The target was glycine cleavage system H protein.

Target sequence: MEKDLKFTTSHEWVRDNGDGTVTVGISDHAQGLLGDVVFVDLPEVDDEVTTGEGFSLVESVKAASDIYSPVTGVIVEINEELEDSPELVNEEPYESGWIARIKLSDSSELESLIPSDTYLESLDEE

Starting minibinder sequence: SLSELEQMKLLIKIYEESKTVEEFLEKTKKLMEKYEMSEFFRNLYETVKERKISREKLEKRIENLSKYVKRKEEEERRRNQ

Modelled complex:
Amino acid sequence: MEKDLKFTTSHEWVRDNGDGTVTVGISDHAQGLLGDVVFVDLPEVDDEVTTGEGFSLVESVKAASDIYSPVTGVIVEINEELEDSPELVNEEPYESGWIARIKLSDSSELESLIPSDTYLESLDEE
Amino acid sequence: SLSELEQMKLLIKIYEESKTVEEFLEKTKKLMEKYEMSEFFRNLYETVKERKISREKLEKRIENLSKYVKRKEEEERRRNQ
């Protein structure tokens, strides 16, 4: 499932949509660490973000965690479904649980992200 | 001591009794000063205060929390049958 995705060290995933935009969410590993998600503080469309910048917040019954942008660009779409159904982050982290779409300012930043196989190997080491 | 769900219900009640976010914060802070509250209770207080969450966004948090509590109470009822 996450075979074509890229990852960050803070457990965000990135899907290259092929049109100059990317979709961003948190990994299955991240949602497992968080526990039951009760709220997602979504960014706003047209927000500018920079790689490594916190742009969203996920709150669970166990923790509150900032979500850091994996890329530099502009938010072009947000998953408004998470306002009423934050549990989608737990149930479908790579599908309906996506957080935002970002129009890339610099597509070369994708090359700095962690390939899926490397990310999965890193989880075994904890 | 209060269970996690009971503390969540208390947050909901405090919101319903509060006219402003500031009043909500004052009431929750007073409880945290007198009693040992859960990490979730403290995290919600800190987020609302530090991020200056609007009344509208606080209401959405409370609505989602209410849904969560109902879901967990139903799960407990089924487990006890």
């Amino acid at each position: 499932m996450e075979k074509d995705l890229k990852f960050t060290t803070s457990h965000e995933w990135v899907r290259d949509n092929g049109d100059g935009t990317v979709t961003v969410g948190i990994s299955d590993h991240a949602q497992g660490l968080l526990g039951d998600v009760v709220f997602v503080d979504l960014p706003e469309v047209d927000d500018e973000v920079t790689t490594g910048e916190g742009f969203s917040l996920v709150e669970s019954v166990k923790a509150a965690s900032d979500i850091y942008s994996p890329v530099t660009g502009v938010i072009v779409e947000i998953n408004e479904e998470l306002e009423d159904s934050p549990e989608l982050v737990n149930e479908e982290p790579y599908e309906s649980g996506w957080i935002a779409r970002i129009k890339l300012s610099d597509s070369s930043e994708l090359e700095s992200l962690i390939p899926s196989d490397t990310y999965l190997e890193s989880l075994d080491e904890e | 001591s209060l269970s996690e769900l009971e503390q969540m219900k208390l947050l909901i009640k405090i919101y319903e009794e509060s006219k402003t976010v500031e009043e909500f914060l004052e009431k929750t802070k007073k409880l945290m000063e007198k009693y040992e509250m859960s990490e979730f209770f403290r995290n919600l207080y800190e987020t609302v205060k530090e991020r200056k969450i609007s009344r509208e966004k606080l209401e959405k948090r409370i609505e989602n929390l209410s849904k969560y509590v109902k879901r967990k109470e139903e799960e407990e009822r089924r487990r006890n049958q």

All structures and effects on binding described here were computed, not measured.

## Trial 1: positions 43, 64 and 72

With the binder mutations N43->R, N64->F and K72->F, the predicted result was far worse than for the starting design, which remained the template. In the binder's fourth helix, N64 had hydrogen-bonded to the backbone of target V38 and E83, and K72 had formed a salt bridge with target D36. Phenylalanine can do neither. No reliable pose emerged, however, and the arginine replacing the marginally engaged N43 may also have contributed.

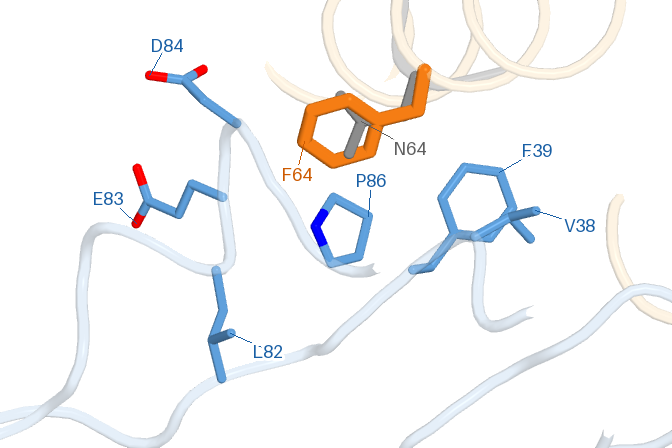
Binder N64->F near target V38, E83 and P86, with the old side chain in gray, the new one in orange and target residues in blue. In every panel, a dashed line is a polar contact in that particular model; the text goes by what most predictions agree on, which may be fewer bonds.

## Trial 2: positions 40, 60 and 72

The F40->M, K60->I and K72->A variant was expected to bind more weakly than the template. Binder F40, in the third helix, had rested against target V38, S60 and V61, of which methionine retained only V61. Replacing the lysines removed their salt bridges to target D84 and D36. Reduced packing and poorer charge pairing were therefore both plausible causes.

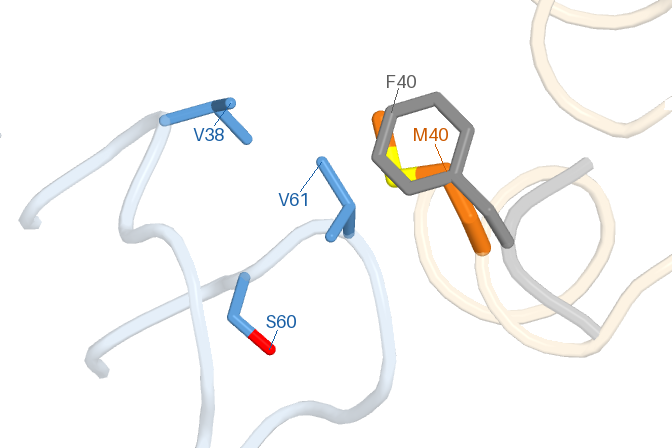
Binder F40->M beside target V38, S60 and V61.

## Trial 3: positions 40, 64 and 67

In terms of predicted binding, the F40->D, N64->E and K67->R variant was severely impaired, and it could not be placed on the target with confidence. Judging from the template, aspartate would have brought a charge against target V38 and V61, where desolvation is costly, and glutamate would have approached the acidic target residues E83 and D84. The effect of the conservative K67->R could not be separated.

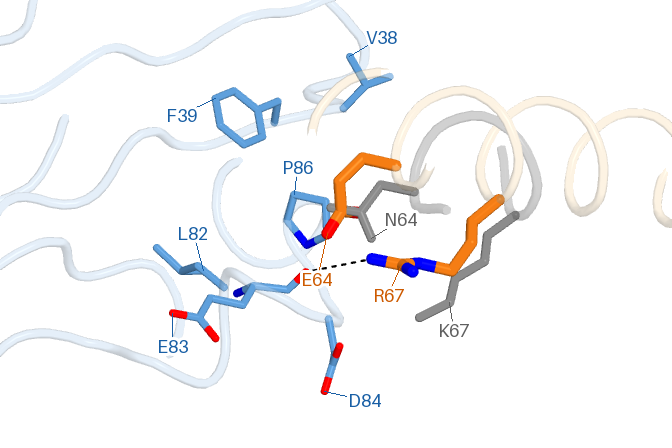
Binder N64->E and K67->R near target V38, E83, D84 and P86.

## Trial 4: positions 51 and 67

The binder was altered by R51->E and K67->S, which loosened its modelled grip on the target. Binder R51, in the third helix, had lain against target L57 while pairing with target D66. Glutamate lost these interactions and sat near target D41, probably repelling it. Serine did not maintain the hydrogen bond from binder K67 to the backbone of target D84.

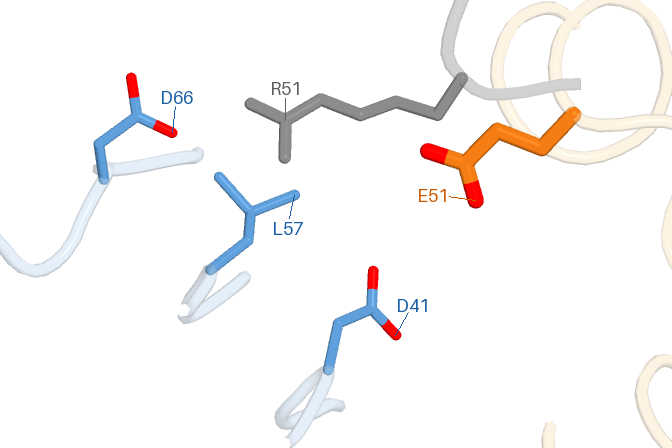
Binder R51->E with target D41, L57 and D66.

## Trial 5: positions 40 and 61

After F40->W and R61->K, the interface was predicted to be much less stable. Tryptophan kept contact with target V61 but lost V38 and S60, suggesting that the larger ring fitted poorly. Lysine preserved binder R61's contact with target F39 and its salt bridge to target E59, although neighbouring binder K60 no longer reached that phenylalanine. These modest differences only partly explained so large a decline.

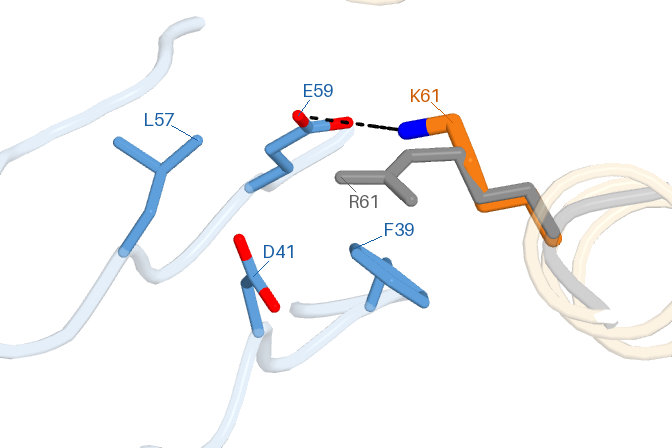
Binder R61->K among target F39, D41, L57 and E59.

## Trial 6: positions 67 and 68

The binder carrying K67->Q and Y68->R was expected to bind far less avidly than the template, and no dependable pose was obtained. Binder Y68, in the fourth helix, had combined a hydrogen bond to target D36 with packing against target D36, V38 and V61. Arginine could in principle pair with the aspartate, but would probably cover the valines less well. Glutamine meanwhile removed a positive charge near target D84.

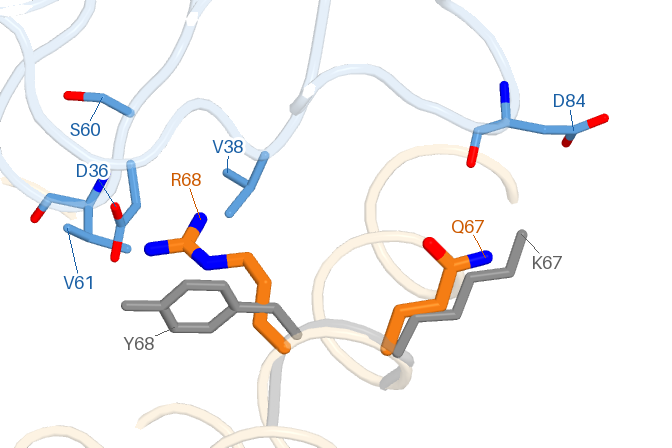
Binder Y68->R and K67->Q, overlaid on the template's pose, with target D36, V38, V61 and D84.

## Trial 7: positions 51 and 67

The combination of R51->D and K67->Q compared very poorly with the template in the predictions, again leaving the binding mode uncertain. Aspartate would have placed a short, negative side chain where arginine had paired with target D66. Together with the loss of the lysine, this probably made the binder less complementary to an acidic surface.

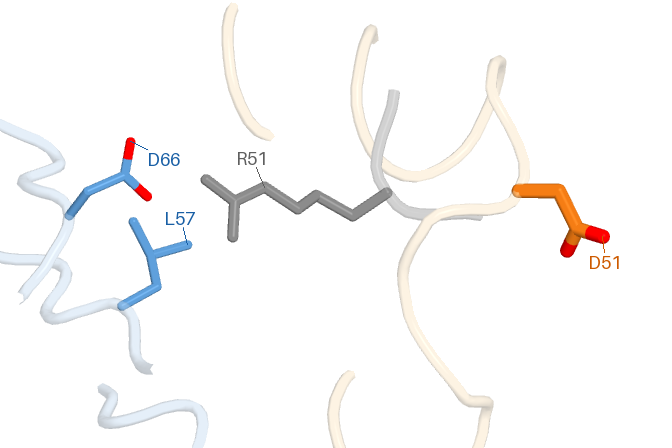
Binder R51->D, overlaid on the template's pose, near target L57 and D66.

## Trial 8: positions 60 and 64

The K60->R and N64->G variant showed predicted binding on a par with the template, which was retained. Arginine still lay against target F39 but lost the salt bridge to target D84, and glycine gave up the asparagine's hydrogen bonds. New salt bridges, from binder K67 to target D84 and binder R61 to target D41, may have compensated. The hydrogen bonds of binder N64 thus appeared dispensable in this setting.

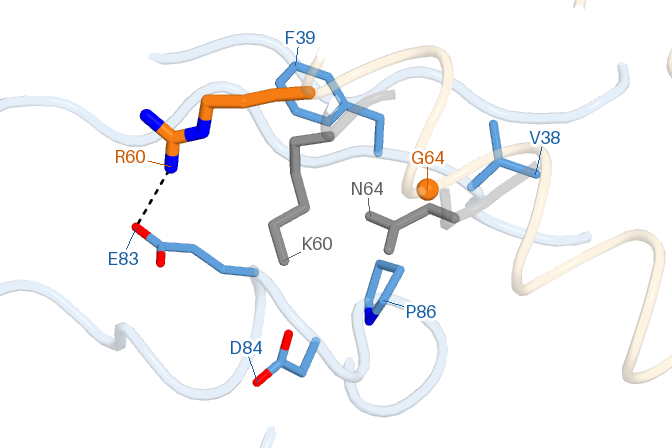
Binder N64->G and K60->R with target V38, F39, E83, D84 and P86.

## Trial 9: positions 47 and 60

With T47->D and K60->E, computed binding was greatly impaired. Binder T47, in the third helix, had only grazed target L57, E59 and A64, and aspartate now set a negative charge beside that glutamate. At binder position 60, the contacts with target F39, E83 and D84 disappeared. Both mutations added acid opposite acid, making repulsion a likely explanation.

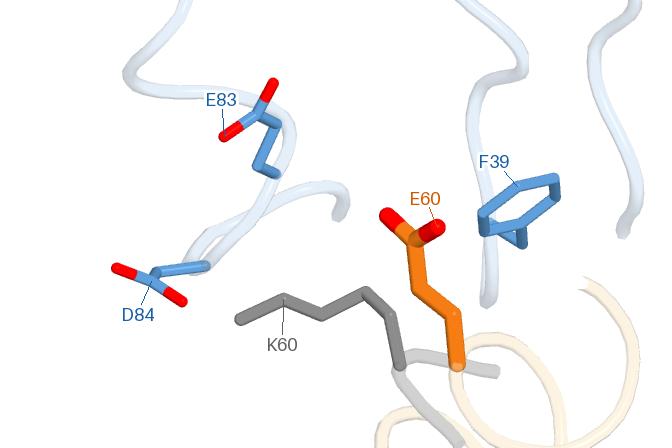
Binder K60->E near target F39, E83 and D84.

## Trial 10: positions 40, 51 and 68

Introducing F40->N, R51->K and Y68->H greatly weakened the binder's predicted hold, and no convincing complex was found. Binder F40 and Y68 had jointly covered target V38 and V61. Their smaller, more polar replacements would presumably have buried less of this hydrophobic patch, while lysine may have substituted imperfectly for arginine at target D66.

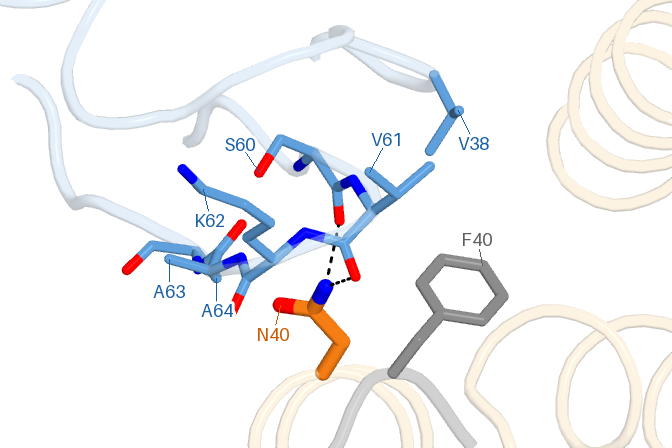
Binder F40->N with target V38, S60, V61 and their neighbours.

## Trial 11: positions 51 and 53

Following R51->H and I53->V, the modelled interface was less stable. Histidine, shorter and mostly neutral, made no lasting contact in place of the arginine's interactions with target L57 and D66. Binder position 53, in a loop, did not steadily engage the target with either side chain. The arginine was therefore the likelier loss, although an effect on the loop could not be excluded.

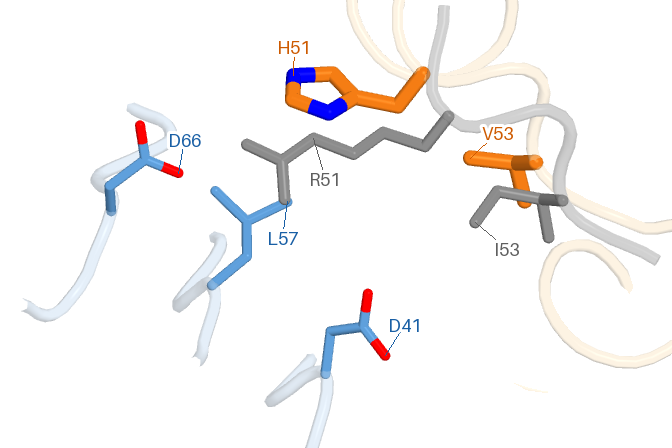
Binder R51->H and I53->V with target D41, L57 and D66.

## Trial 12: positions 8 and 40

The binder with M8->Y and F40->Y was predicted to bind far more avidly, and it became the template. Binder Y8, in the first helix, touched target V61 as methionine had. Binder Y40 contacted target V38 and V61 and gained a hydrogen bond to the latter, made between backbones rather than through its hydroxyl. Binder R61 also gained a salt bridge to target D41. The tyrosines may have seated the binder better, but neither could be credited individually.

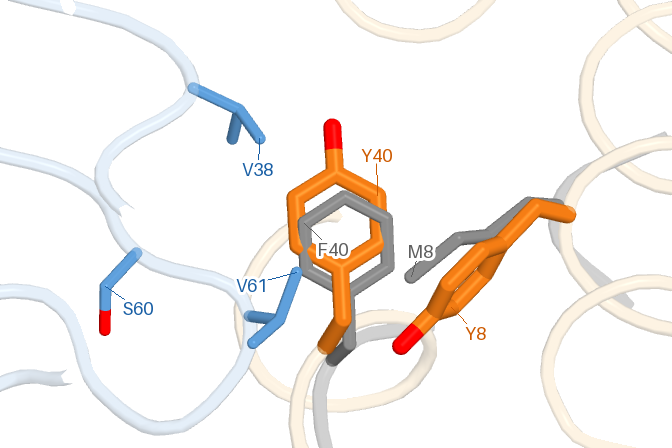
Binder F40->Y and M8->Y around target V38, S60 and V61.

## Trial 13: positions 43 and 61

Relative to the new template, N43->Y with R61->I gave a far worse prediction. Tyrosine spread across target K62, A63 and A64 but forfeited the asparagine's hydrogen bond to the backbone of target K62. Isoleucine still touched target F39 but could not reproduce the arginine's salt bridges to target D41 and E59. The backbone hydrogen bond of binder Y40 also vanished. The added packing apparently did not repay these polar losses.

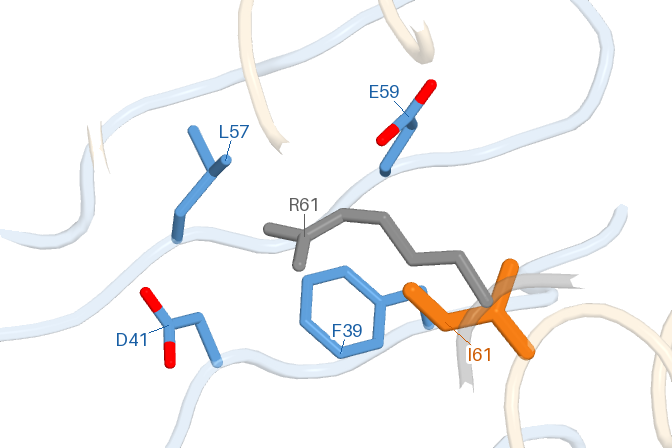
Binder R61->I with target F39, D41, L57 and E59.

## Trial 14: positions 28 and 47

The T28->V and T47->V variant showed stronger predicted binding and was carried forward. Valine resembles threonine in shape but has a methyl in place of the hydroxyl, and at binder position 47 it turned a glancing contact into packing against target L57. Position 28, in the binder's second helix, had no steady target contact, so any contribution was probably indirect. The gain came despite the loss of binder Y40's backbone hydrogen bond and binder K57's salt bridge to target D41.

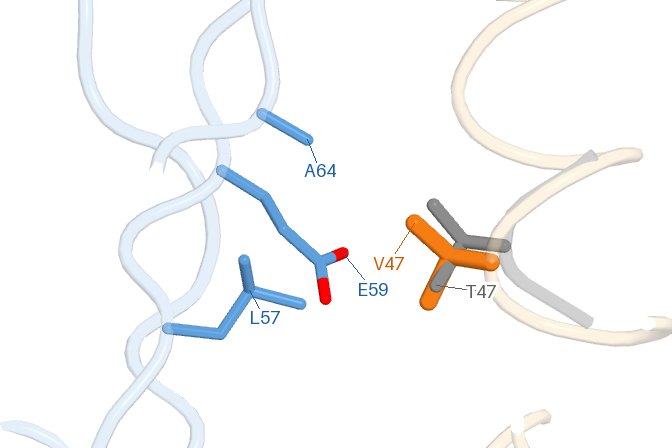
Binder T47->V beside target L57, E59 and A64.

## Trial 15: positions 39, 46 and 64

With E39->P, E46->R and N64->L, predicted binding improved, and the variant became the template. Leucine exchanged the asparagine's backbone hydrogen bonds for packing against target F39, D84 and P86, suggesting room for a moderately sized nonpolar group. In the third helix, proline settled against target K62, whereas the new arginine only brushed target A64. Removing both glutamates may also have eased repulsion from the acidic target, so the benefit could not be assigned to one mutation.

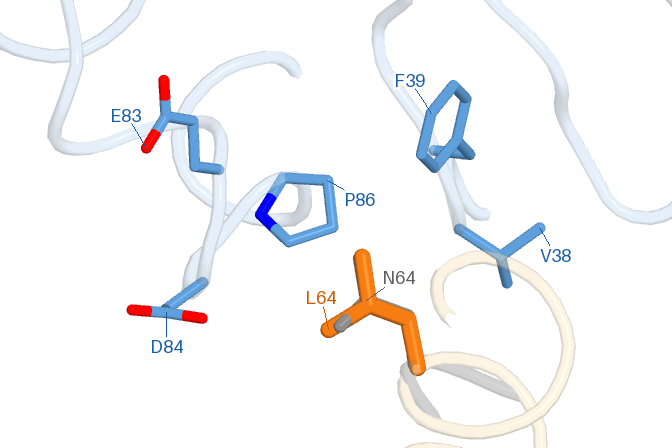
Binder N64->L with target V38, F39, E83, D84 and P86.

## Trial 16: positions 51 and 72

Altering the binder by R51->W and K72->E loosened its computed grip. Tryptophan merely skimmed target D41, L57 and D66, so its bulk did not replace the arginine's packing or salt bridge. Glutamate at binder position 72 converted the pairing with target D36 into a presumably repulsive encounter.

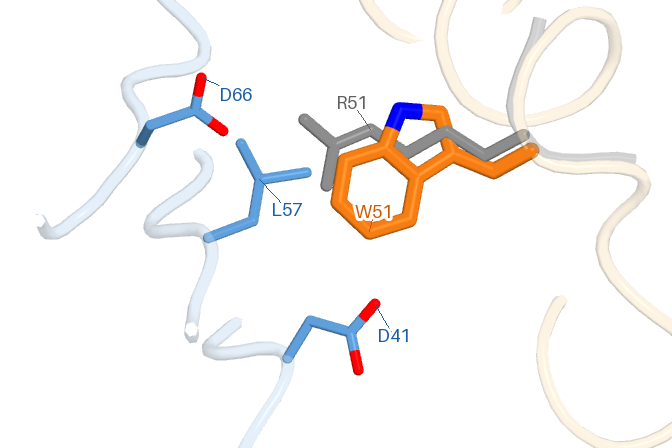
Binder R51->W near target D41, L57 and D66.

## Trial 17: positions 8, 61 and 71

The interface after Y8->F, R61->Y and R71->K was predicted to be far less stable. Phenylalanine preserved the contact with target V61. Tyrosine at binder position 61 retained target F39 but lost the salt bridges to target D41 and E59, and lysine lost binder R71's pairing with target E87. Binder R51 and K57 formed new salt bridges to target D41, apparently without making up the deficit.

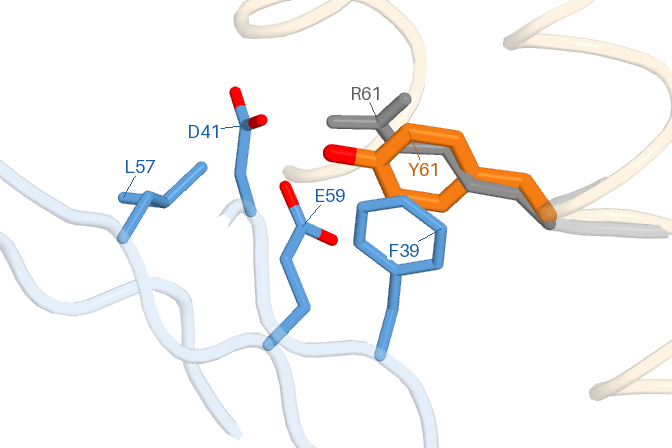
Binder R61->Y among target F39, D41, L57 and E59.

## Trial 18: positions 8 and 51

The binder with Y8->I and R51->K was expected to bind much less avidly than the template. Isoleucine scarcely reached target V61. Lysine kept the positive charge but paired with target D41, abandoning target L57 and D66. Binder N43 also lost its hydrogen bond to target K62, and binder K60 its contact with target F39, suggesting a wider shift of the interface.

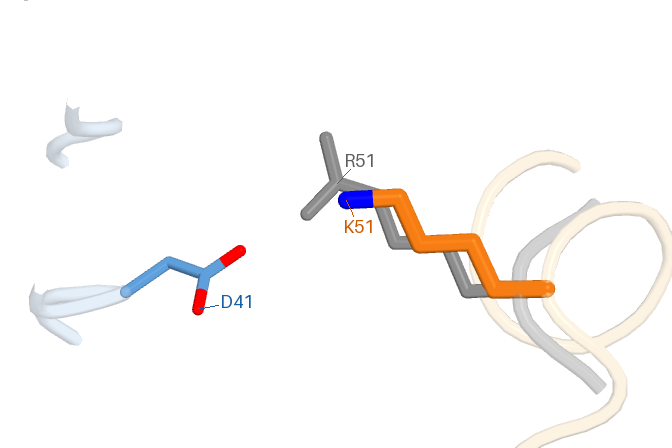
Binder R51->K with target D41, the template being overlaid on the variant's pose.

## The final design and the target's preferences

The best design overall came from trial 15 and combined M8->Y, T28->V, E39->P, F40->Y, E46->R, T47->V and N64->L. It was predicted to bind far better than the starting design, through a confidently modelled interface.

Final sequence: SLSELEQYKLLIKIYEESKTVEEFLEKVKKLMEKYEMSPYFRNLYRVVKERKISREKLEKRIELLSKYVKRKEEEERRRNQ

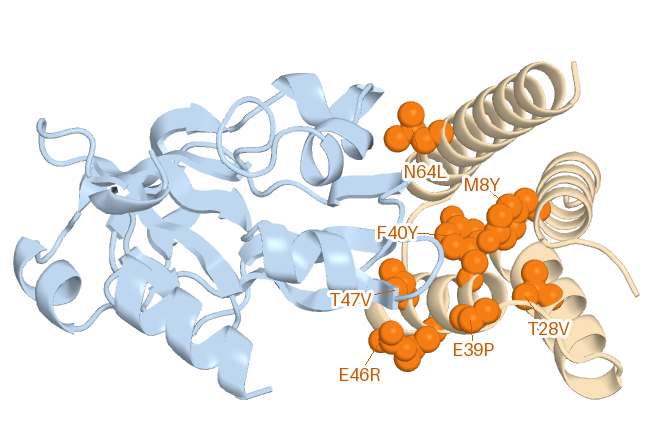
The final complex, with the target in pale blue, the binder in pale orange and side chains differing from the start as orange spheres.

The predictions favored close coverage of the target's hydrophobic residues: binder Y8, Y40 and Y68 around target V38 and V61, binder V47 against target L57, and binder L64 against target F39 and P86. Binder P39 and N43 complemented these at target K62, through packing and a hydrogen bond to its backbone, respectively.

Around these patches, the predictions favored long, basic side chains. Binder R51 and R61 combined packing with salt bridges, to target D66 and to target D41 and E59 respectively, and every variant replacing either fared worse, even with lysine. Binder K60, R71 and K72 paired with target D84, E87 and D36.

The models disfavored new acidic residues facing the target's carboxylates, departures from phenylalanine or tyrosine at binder position 40, and aromatic bulk in place of a salt bridge. Because every trial combined mutations, these preferences remained inferences at the level of single positions.